The target is a leucine-rich repeat protein from Bacteroides.

Target sequence: MNKIICLLLFTFWGILSYSQNVVTDGVIFSIDGKTLIKYPTDKFYKEYIIPEGTEIIDRKAFVGAQIGKVTLPTTLTHINDSAFYNGPSDFILTGKFPIIGNRVWPNDRRFEVTESNPYCRVSDDGFVYSKDGKTVHIVPIDIRGYLEDIEIIDRYAFQDCYFRYGYMKMAMEKLSN

Starting binder: MKIIVPFNKKKYDTFENAYEAAKKTYKELIKIAKKLVENGGEDEELDEKFLKVFIFLNRAVSAFDKHGGDVEEFYKQFE

Predicted structure:
């Protein structure tokens, strides 16, 4: 009885797990369509437009993806850890800047903002700010130009930027106090 | 977690104020960088402080530039 019930539950669990995801053109979504779980690594399109209604891009979702440009939907709220690691490097922001996990973006990250975006803008130097200018959301890894007079640094906005290492090297080599 | 960096316009409203703020802040940033080297670079509180002081340096140098200061010569004095 218990062994048969355990086997049935294990088989049901496996079937349920498989049936809880939806595959659209090779892209795996949660059954409610709100989470993009995995983008395929064997597709060679130049760009992908994430469907409106997607709220979450799951951890490592685009790891190994062979695409260069991703358009983020207006419905997006969260991007989980490492979602774009070793994947696309060019991003189009159509809505609010999402709440991001650790090391979401690749080092060669670049951002564009749609002209109609009421929440974000990108400067000529590649800095992504809130529209009201109070928050910096993300900067290029090699900062060029001056930051505008912001009041808030968003989470991970300066992650992996080269300037930190330059100051540490200078401190080791040239200044004794 | 978001970092709050208060802004005080009066620190940067003249050439002299911007220059002194830039010089003081640059020296502070180098001092913090030294501590990061000594700690092996893994100190979250010190990293947050480094970033805040870097923002303050950026503000001071930007204001110095706007008041007619020579930013390249500013940095050269510390080489």
């Amino acid at each position: 009885m218990n062994k048969i019930i355990c086997l049935l539950l294990f088989t049901f669990w496996g079937i349920l797990s498989y049936s809880q995801n939806v595959v659209t053109d090779g892209v795996i979504f949660s059954i409610d369509g709100k989470t993009l779980i995995k983008y395929p690594t064997d597709k060679f399109y130049k760009e992908y437009i994430i469907p409106e209604g997607t709220e979450i891009i799951d951890r490592k979702a685009f790891v190994g993806a062979q695409i260069g440009k991703v358009t983020l939907p207006t419905t997006l709220t969260h991007i989980n850890d490492s979602a774009f690691y070793n994947g696309p490097s060019d991003f189009i922001l159509t809505g609010k800047f999402p709440i991001i996990g650790n090391r979401v973006w690749p080092n060669d990250r670049r951002f564009e903002v749609t002209e109609s975006n009421p929440y974000c803008r990108v400067s000529d130097d590649g800095f992504v700010y809130s529209k009201d200018g109070k928050t910096v959301h993300i900067v290029p890894i090699d900062i060029r130009g001056y930051l505008e007079d912001i009041e808030i640094i968003d989470r991970y906005a300066f992650q992996d930027c080269y300037f930190r290492y330059g100051y540490m090297k200078m401190a080791m080599e040239k200044l004794s106090n | 977690m978001k970092i709050i960096v208060p802004f005080n316009k009066k620190k940067y409203d003249t050439f002299e104020n911007a220059y002194e703020a830039a010089k003081k802040t640059y020296k502070e940033l180098i001092k913090i960088a030294k501590k990061l080297v000594e700690n092996g670079g893994e100190d979250e509180e010190l990293d947050e402080k480094f970033l805040k002081v870097f923002i303050f340096l950026n503000r001071a140098v930007s204001a110095f530039d706007k008041h007619g200061g020579d930013v390249e010569e500013f940095y050269k004095q510390f080489e």

All structures and outcomes here are computed rather than measured, with each effect judged by comparing predicted interfaces.

## Mutant 1

What follows from changing the binder's Val5 to Phe and Arg59 to Tyr? Val5, in a loop, pairs backbones with target Glu151 and touches Ile153; Arg59, in helix 3, hydrogen-bonds to target Ile150's backbone.

Result: Predicted binding is greatly reduced, and the binder cannot be placed reliably. The rings may fit poorly here, but neither replacement is isolated.

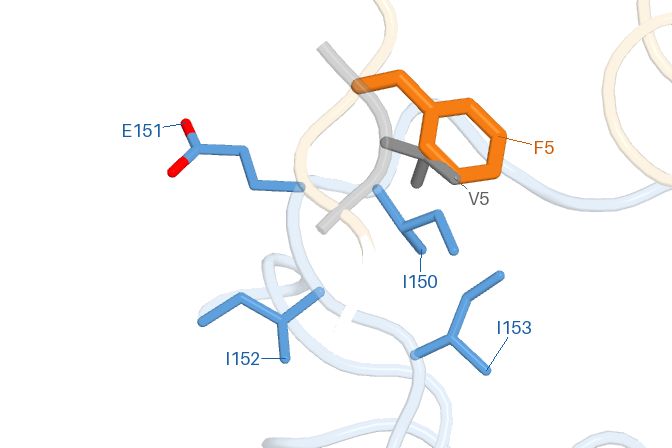
Val5 to Phe beside target residues Ile150 to Ile153, with the old side chain gray, the new orange and the target blue. Each close-up shows one of several predicted models, with close polar atoms joined by dashes; the text follows the consensus of the predictions, so the two can differ.

## Mutant 2

What if Val5 to Phe instead accompanies Leu51 to Lys? In helix 3, Leu51 rests against target Phe158.

Result: Predicted binding falls sharply, leaving no trustworthy pose. A charge beside the target's nonpolar ring could add to any crowding from Phe5.

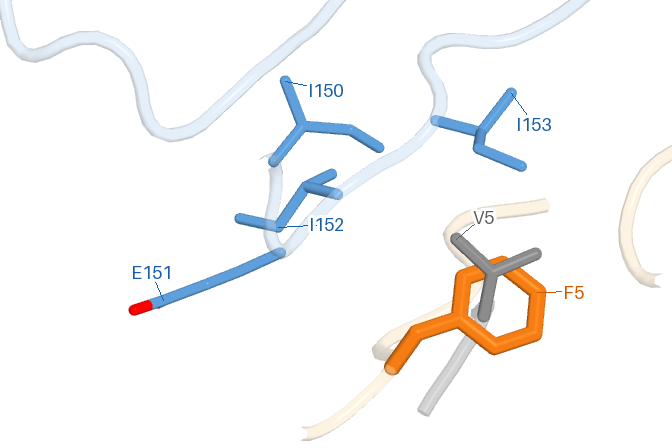
Val5 to Phe near target Glu151 and Ile153.

## Mutant 3

How does Asn58 to His fare with Arg59 to Tyr? These helix 3 neighbors hydrogen-bond to the target backbone at Leu147 and Ile150, respectively.

Result: The pair strongly reduces predicted binding. The new contacts are uncertain, though rigid rings may be unable to reproduce the original bonding geometry.

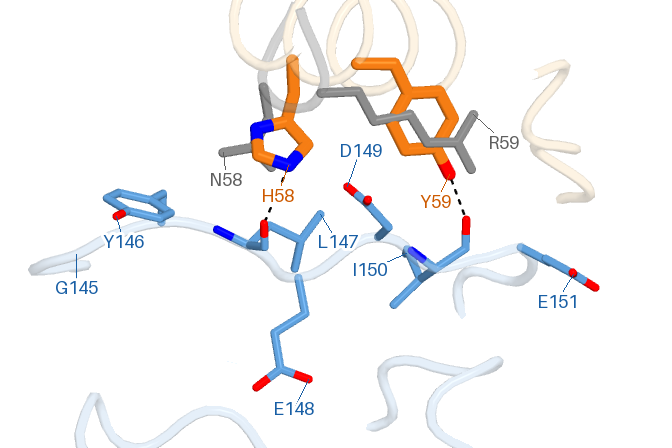
Asn58 to His and Arg59 to Tyr along target residues Gly145 to Glu151.

## Mutant 4

What do Ile4 to Arg and Phe54 to Asp do? Loop residue Ile4 touches target Ile152, while Phe54, in helix 3, meets target Phe158, Phe163 and Tyr167.

Result: Predicted binding is much reduced, with no dependable arrangement of the chains. Burying aspartate among aromatic rings would probably be costly.

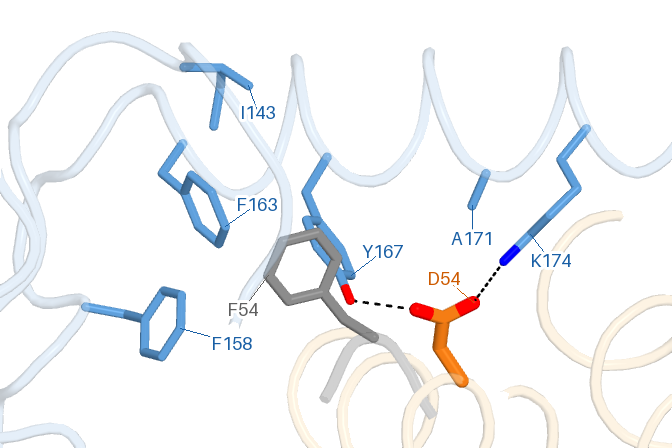
Phe54 to Asp with target Phe158, Phe163 and Tyr167.

## Mutant 5

What about Ile3 to Phe with Arg59 to Met? Loop residue Ile3 lies against target Ile153 and pairs with its backbone; Arg59 bonds to target Ile150.

Result: A large reduction in predicted binding follows, and the pose is unresolved. Methionine cannot donate arginine's side-chain hydrogen bond, which may contribute.

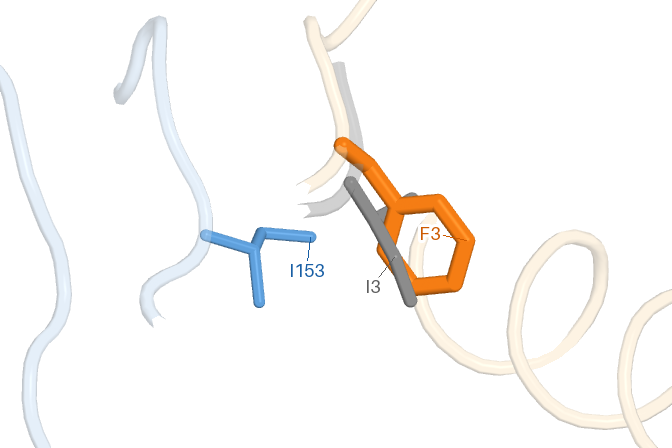
Ile3 to Phe beside target Ile153.

## Mutant 6

How do Ile4 to Asn and Phe54 to Val compare with the current lead? They alter the residues touching target Ile152 and the target's aromatic cluster.

Result: Predicted binding drops steeply, and no reliable pose emerges. Valine, like aspartate, may be too short to fill phenylalanine's place, though Asn4 could also matter.

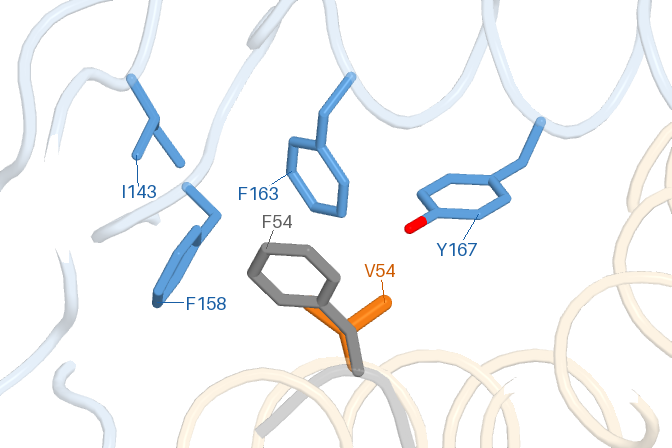
Phe54 to Val, overlaid on the earlier pose, with target Ile143, Phe158, Phe163 and Tyr167.

## Mutant 7

What happens with Lys34 to Glu and Ser62 to Gly? Lys34, in helix 2, grazes target Leu175; Ser62, in helix 3, sits against target Tyr146.

Result: Predicted binding is greatly improved, and both replacements enter the current lead. Glu34 contacts target Ala171 and Leu175 and forms a salt bridge with Lys174, while Gly62 only brushes target Tyr146. Removing a positive charge near the target's lysine may help, as may making room for its tyrosine; the effects cannot be separated.

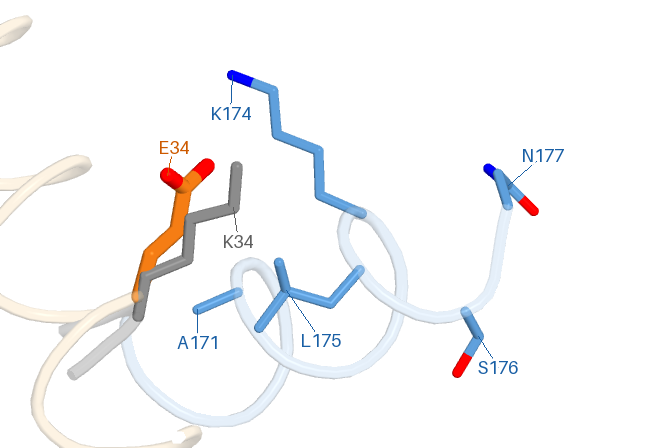
Lys34 to Glu with target Ala171, Lys174 and Leu175.

## Mutant 8

What comes of Ile55 to Val and Leu57 to His, both in helix 3? In the current lead, Ile55 touches target Ile153 and Phe158, while Leu57 scarcely reaches target Tyr167.

Result: Predicted binding is improved, so both are carried forward. Val55 settles against target Leu147, and His57 stays marginal. Binder Gly41 gains a backbone hydrogen bond to target Arg164, and binder Ile30 reaches target Met170 and Lys174, although Glu34's salt bridge disappears. The helices may sit better overall.

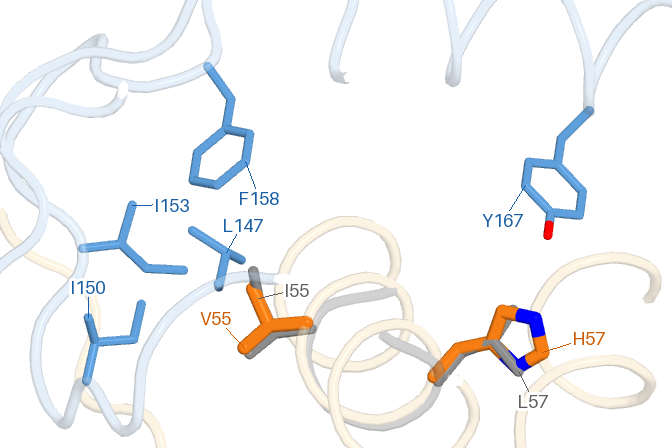
Ile55 to Val and Leu57 to His with target Leu147, Ile153, Phe158 and Tyr167.

## Mutant 9

How does the current lead respond to Val37 to Ala and Arg59 to Tyr? Val37, in helix 2, nestles among target Met168, Met172 and Leu175; Arg59 still bonds to target Ile150.

Result: Predicted binding is reduced. Ala37 retains only target Met172, and Tyr59 trades the hydrogen bond for contact with target Glu148 and Asp149. Either loss could outweigh a new salt bridge between binder Lys9 and target Asp149.

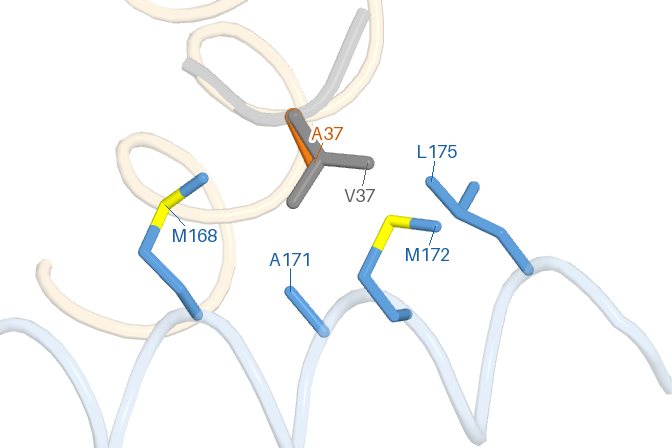
Val37 to Ala with target Met168, Met172 and Leu175.

## Mutant 10

What if Val5 to Phe comes with Gly62 to Ala? Val5 holds target Glu151 and Ile153, while Gly62 skims target Tyr146.

Result: This mutant reduces predicted binding severely. Phe5 loses the backbone pairing and hardly meets the target. Ala62 presses on target Tyr146, and binder Asn58 loses its bond to target Gly145. Added bulk at either position may displace the binder.

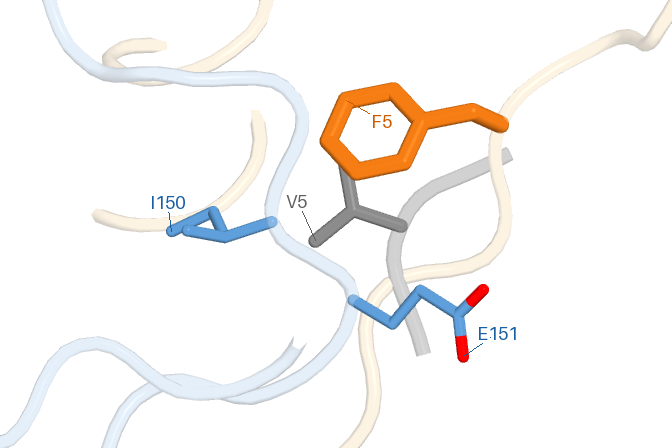
Val5 to Phe near target Ile150 and Glu151, with the old binder overlaid on the new pose.

## Mutant 11

What is the effect of Glu34 to Ile and Gly41 to Lys? Glu34 leans on target Ala171 and Leu175; the backbone of loop residue Gly41 bonds to target Arg164.

Result: Predicted binding is essentially unchanged, and the current lead stays. Ile34 keeps the same partners, suggesting that a negative charge is dispensable here. Lys41 makes no lasting contact, a loss perhaps offset by new packing elsewhere.

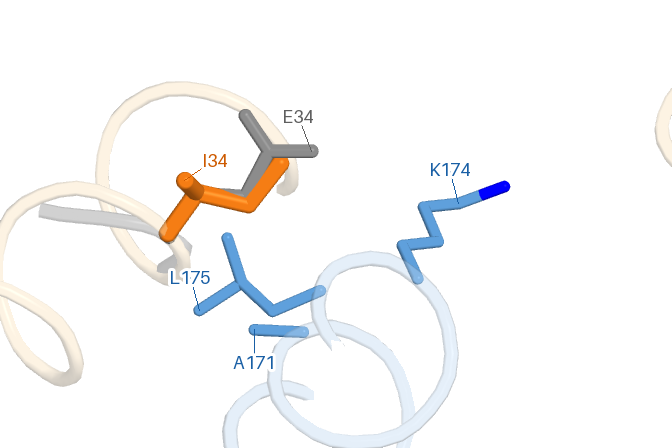
Glu34 to Ile with target Ala171, Lys174 and Leu175.

## Mutant 12

How does Val5 to Phe fare alongside Asn58 to Glu? Val5 pairs with target Glu151, and Asn58 bonds to the target backbone at Gly145 and Leu147.

Result: Predicted binding is greatly reduced, although Phe5 keeps its pairing and Glu58 forms a salt bridge with target Arg164. The bond to target Gly145 vanishes, plausibly because glutamate lacks asparagine's hydrogen donor. Phe5 may contribute, but its contacts do not show how.

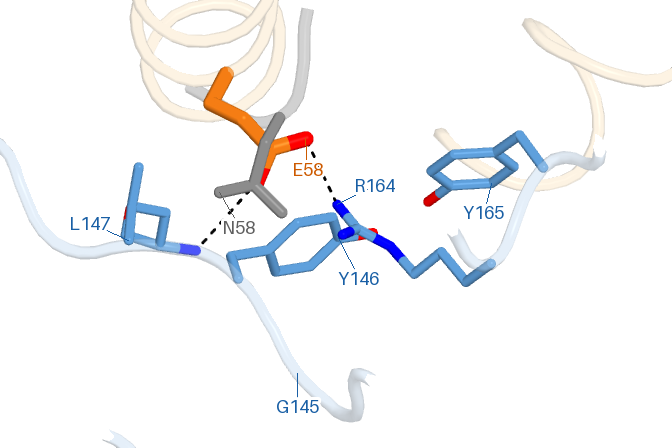
Asn58 to Glu with target Gly145, Leu147 and Arg164.

## Mutant 13

What do Lys2 to Glu and Ile4 to Ala do in the binder's opening loop? Lys2 lies against target Ile152 and Asp154; Ile4 now only grazes target Glu151 and Ile152.

Result: Together they reduce predicted binding. Glu2 keeps target Ile152 but sits near Asp154, whose like charge probably repels it. Ala4 makes only faint contact with target Glu151.

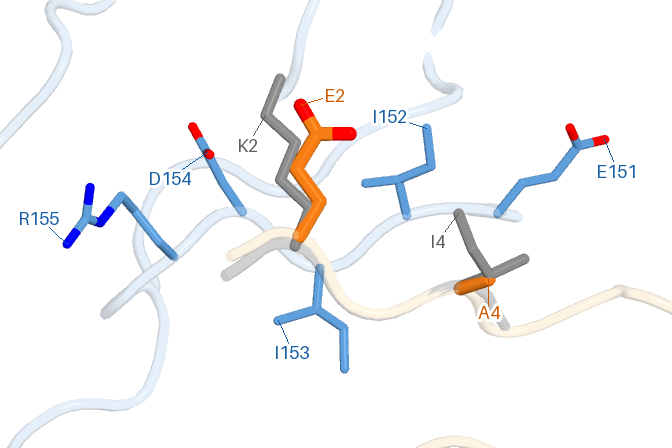
Lys2 to Glu and Ile4 to Ala along target residues Glu151 to Arg155.

## Mutant 14

What about Lys2 to Arg with Gly62 to Pro? Lys2 touches target Ile152 and Asp154, and Gly62 lies at the edge of target Tyr146.

Result: Predicted binding is sharply reduced despite a salt bridge from Arg2 to target Asp154. Pro62 contacts target Tyr146 and is the likelier cause, since proline adds bulk and can distort a helix.

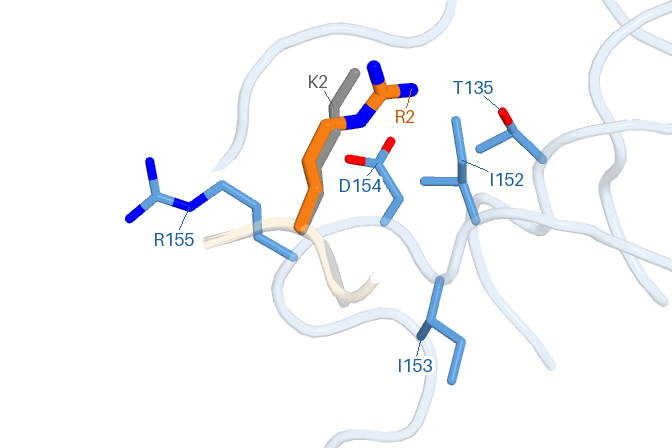
Lys2 to Arg with target Ile152 and Asp154.

## Mutant 15

What follows from Gly41 to Ile and Asn58 to Met? Gly41 hydrogen-bonds to target Arg164, and Asn58 to target Gly145 and Leu147.

Result: Predicted binding is reduced. Ile41 finds no steady partner, while Met58 lies against target Phe127, Tyr146 and Leu147. Nonpolar contact apparently fails to repay the lost hydrogen bonds.

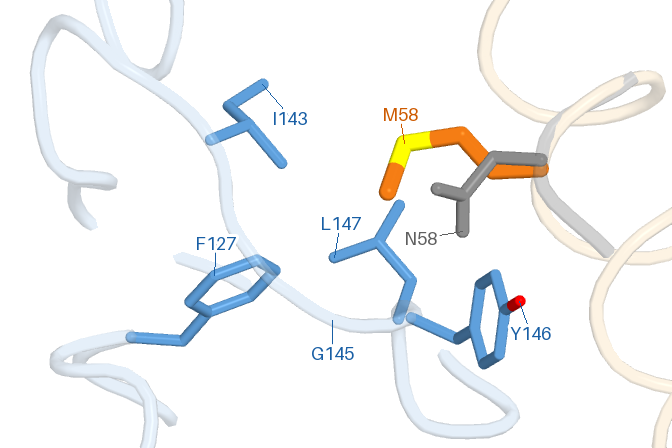
Asn58 to Met with target Phe127, Tyr146 and Leu147.

## What does this target want from a binder?

The best design overall is mutant 8, which carries Lys34 to Glu, Ile55 to Val, Leu57 to His and Ser62 to Gly. Its predicted binding is greatly improved over the start.

Final binder: MKIIVPFNKKKYDTFENAYEAAKKTYKELIKIAEKLVENGGEDEELDEKFLKVFVFHNRAVGAFDKHGGDVEEFYKQFE

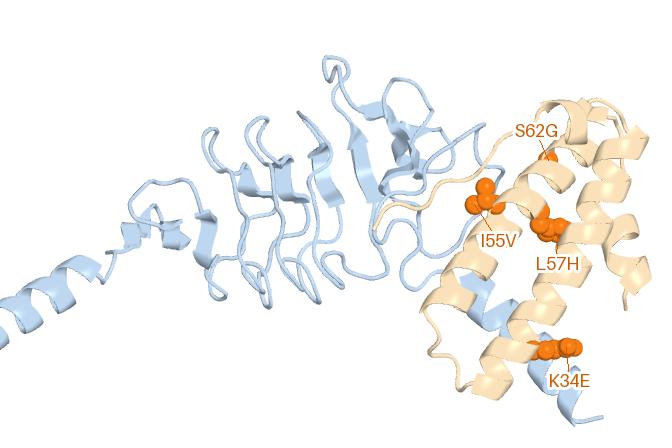
The final complex, with the target pale blue, the binder pale orange and the replaced side chains as orange spheres.

The predictions favor a binder that hydrogen-bonds along the target's loop backbone, through the main chain of Ile3 and Val5 and the polar side chains of Asn58 and Arg59. They also favor nonpolar cover: binder Phe50, Leu51 and Phe54 over the target's aromatic cluster, Val55 against target Leu147, and binder Ile30 and Val37 along the target helix from Tyr167 to Leu175. Binder Gly41 and Asp47 engage target Arg164.

In the binder, position 34 accepts glutamate or isoleucine, and glycine appears best at 62. The predictions argue against phenylalanine at 5, an acid at 2, a charge at 51, smaller residues at 37 or 54, proline at 62, and replacing Asn58 or Arg59. Because every replacement came in a pair, each single-position preference remains an inference.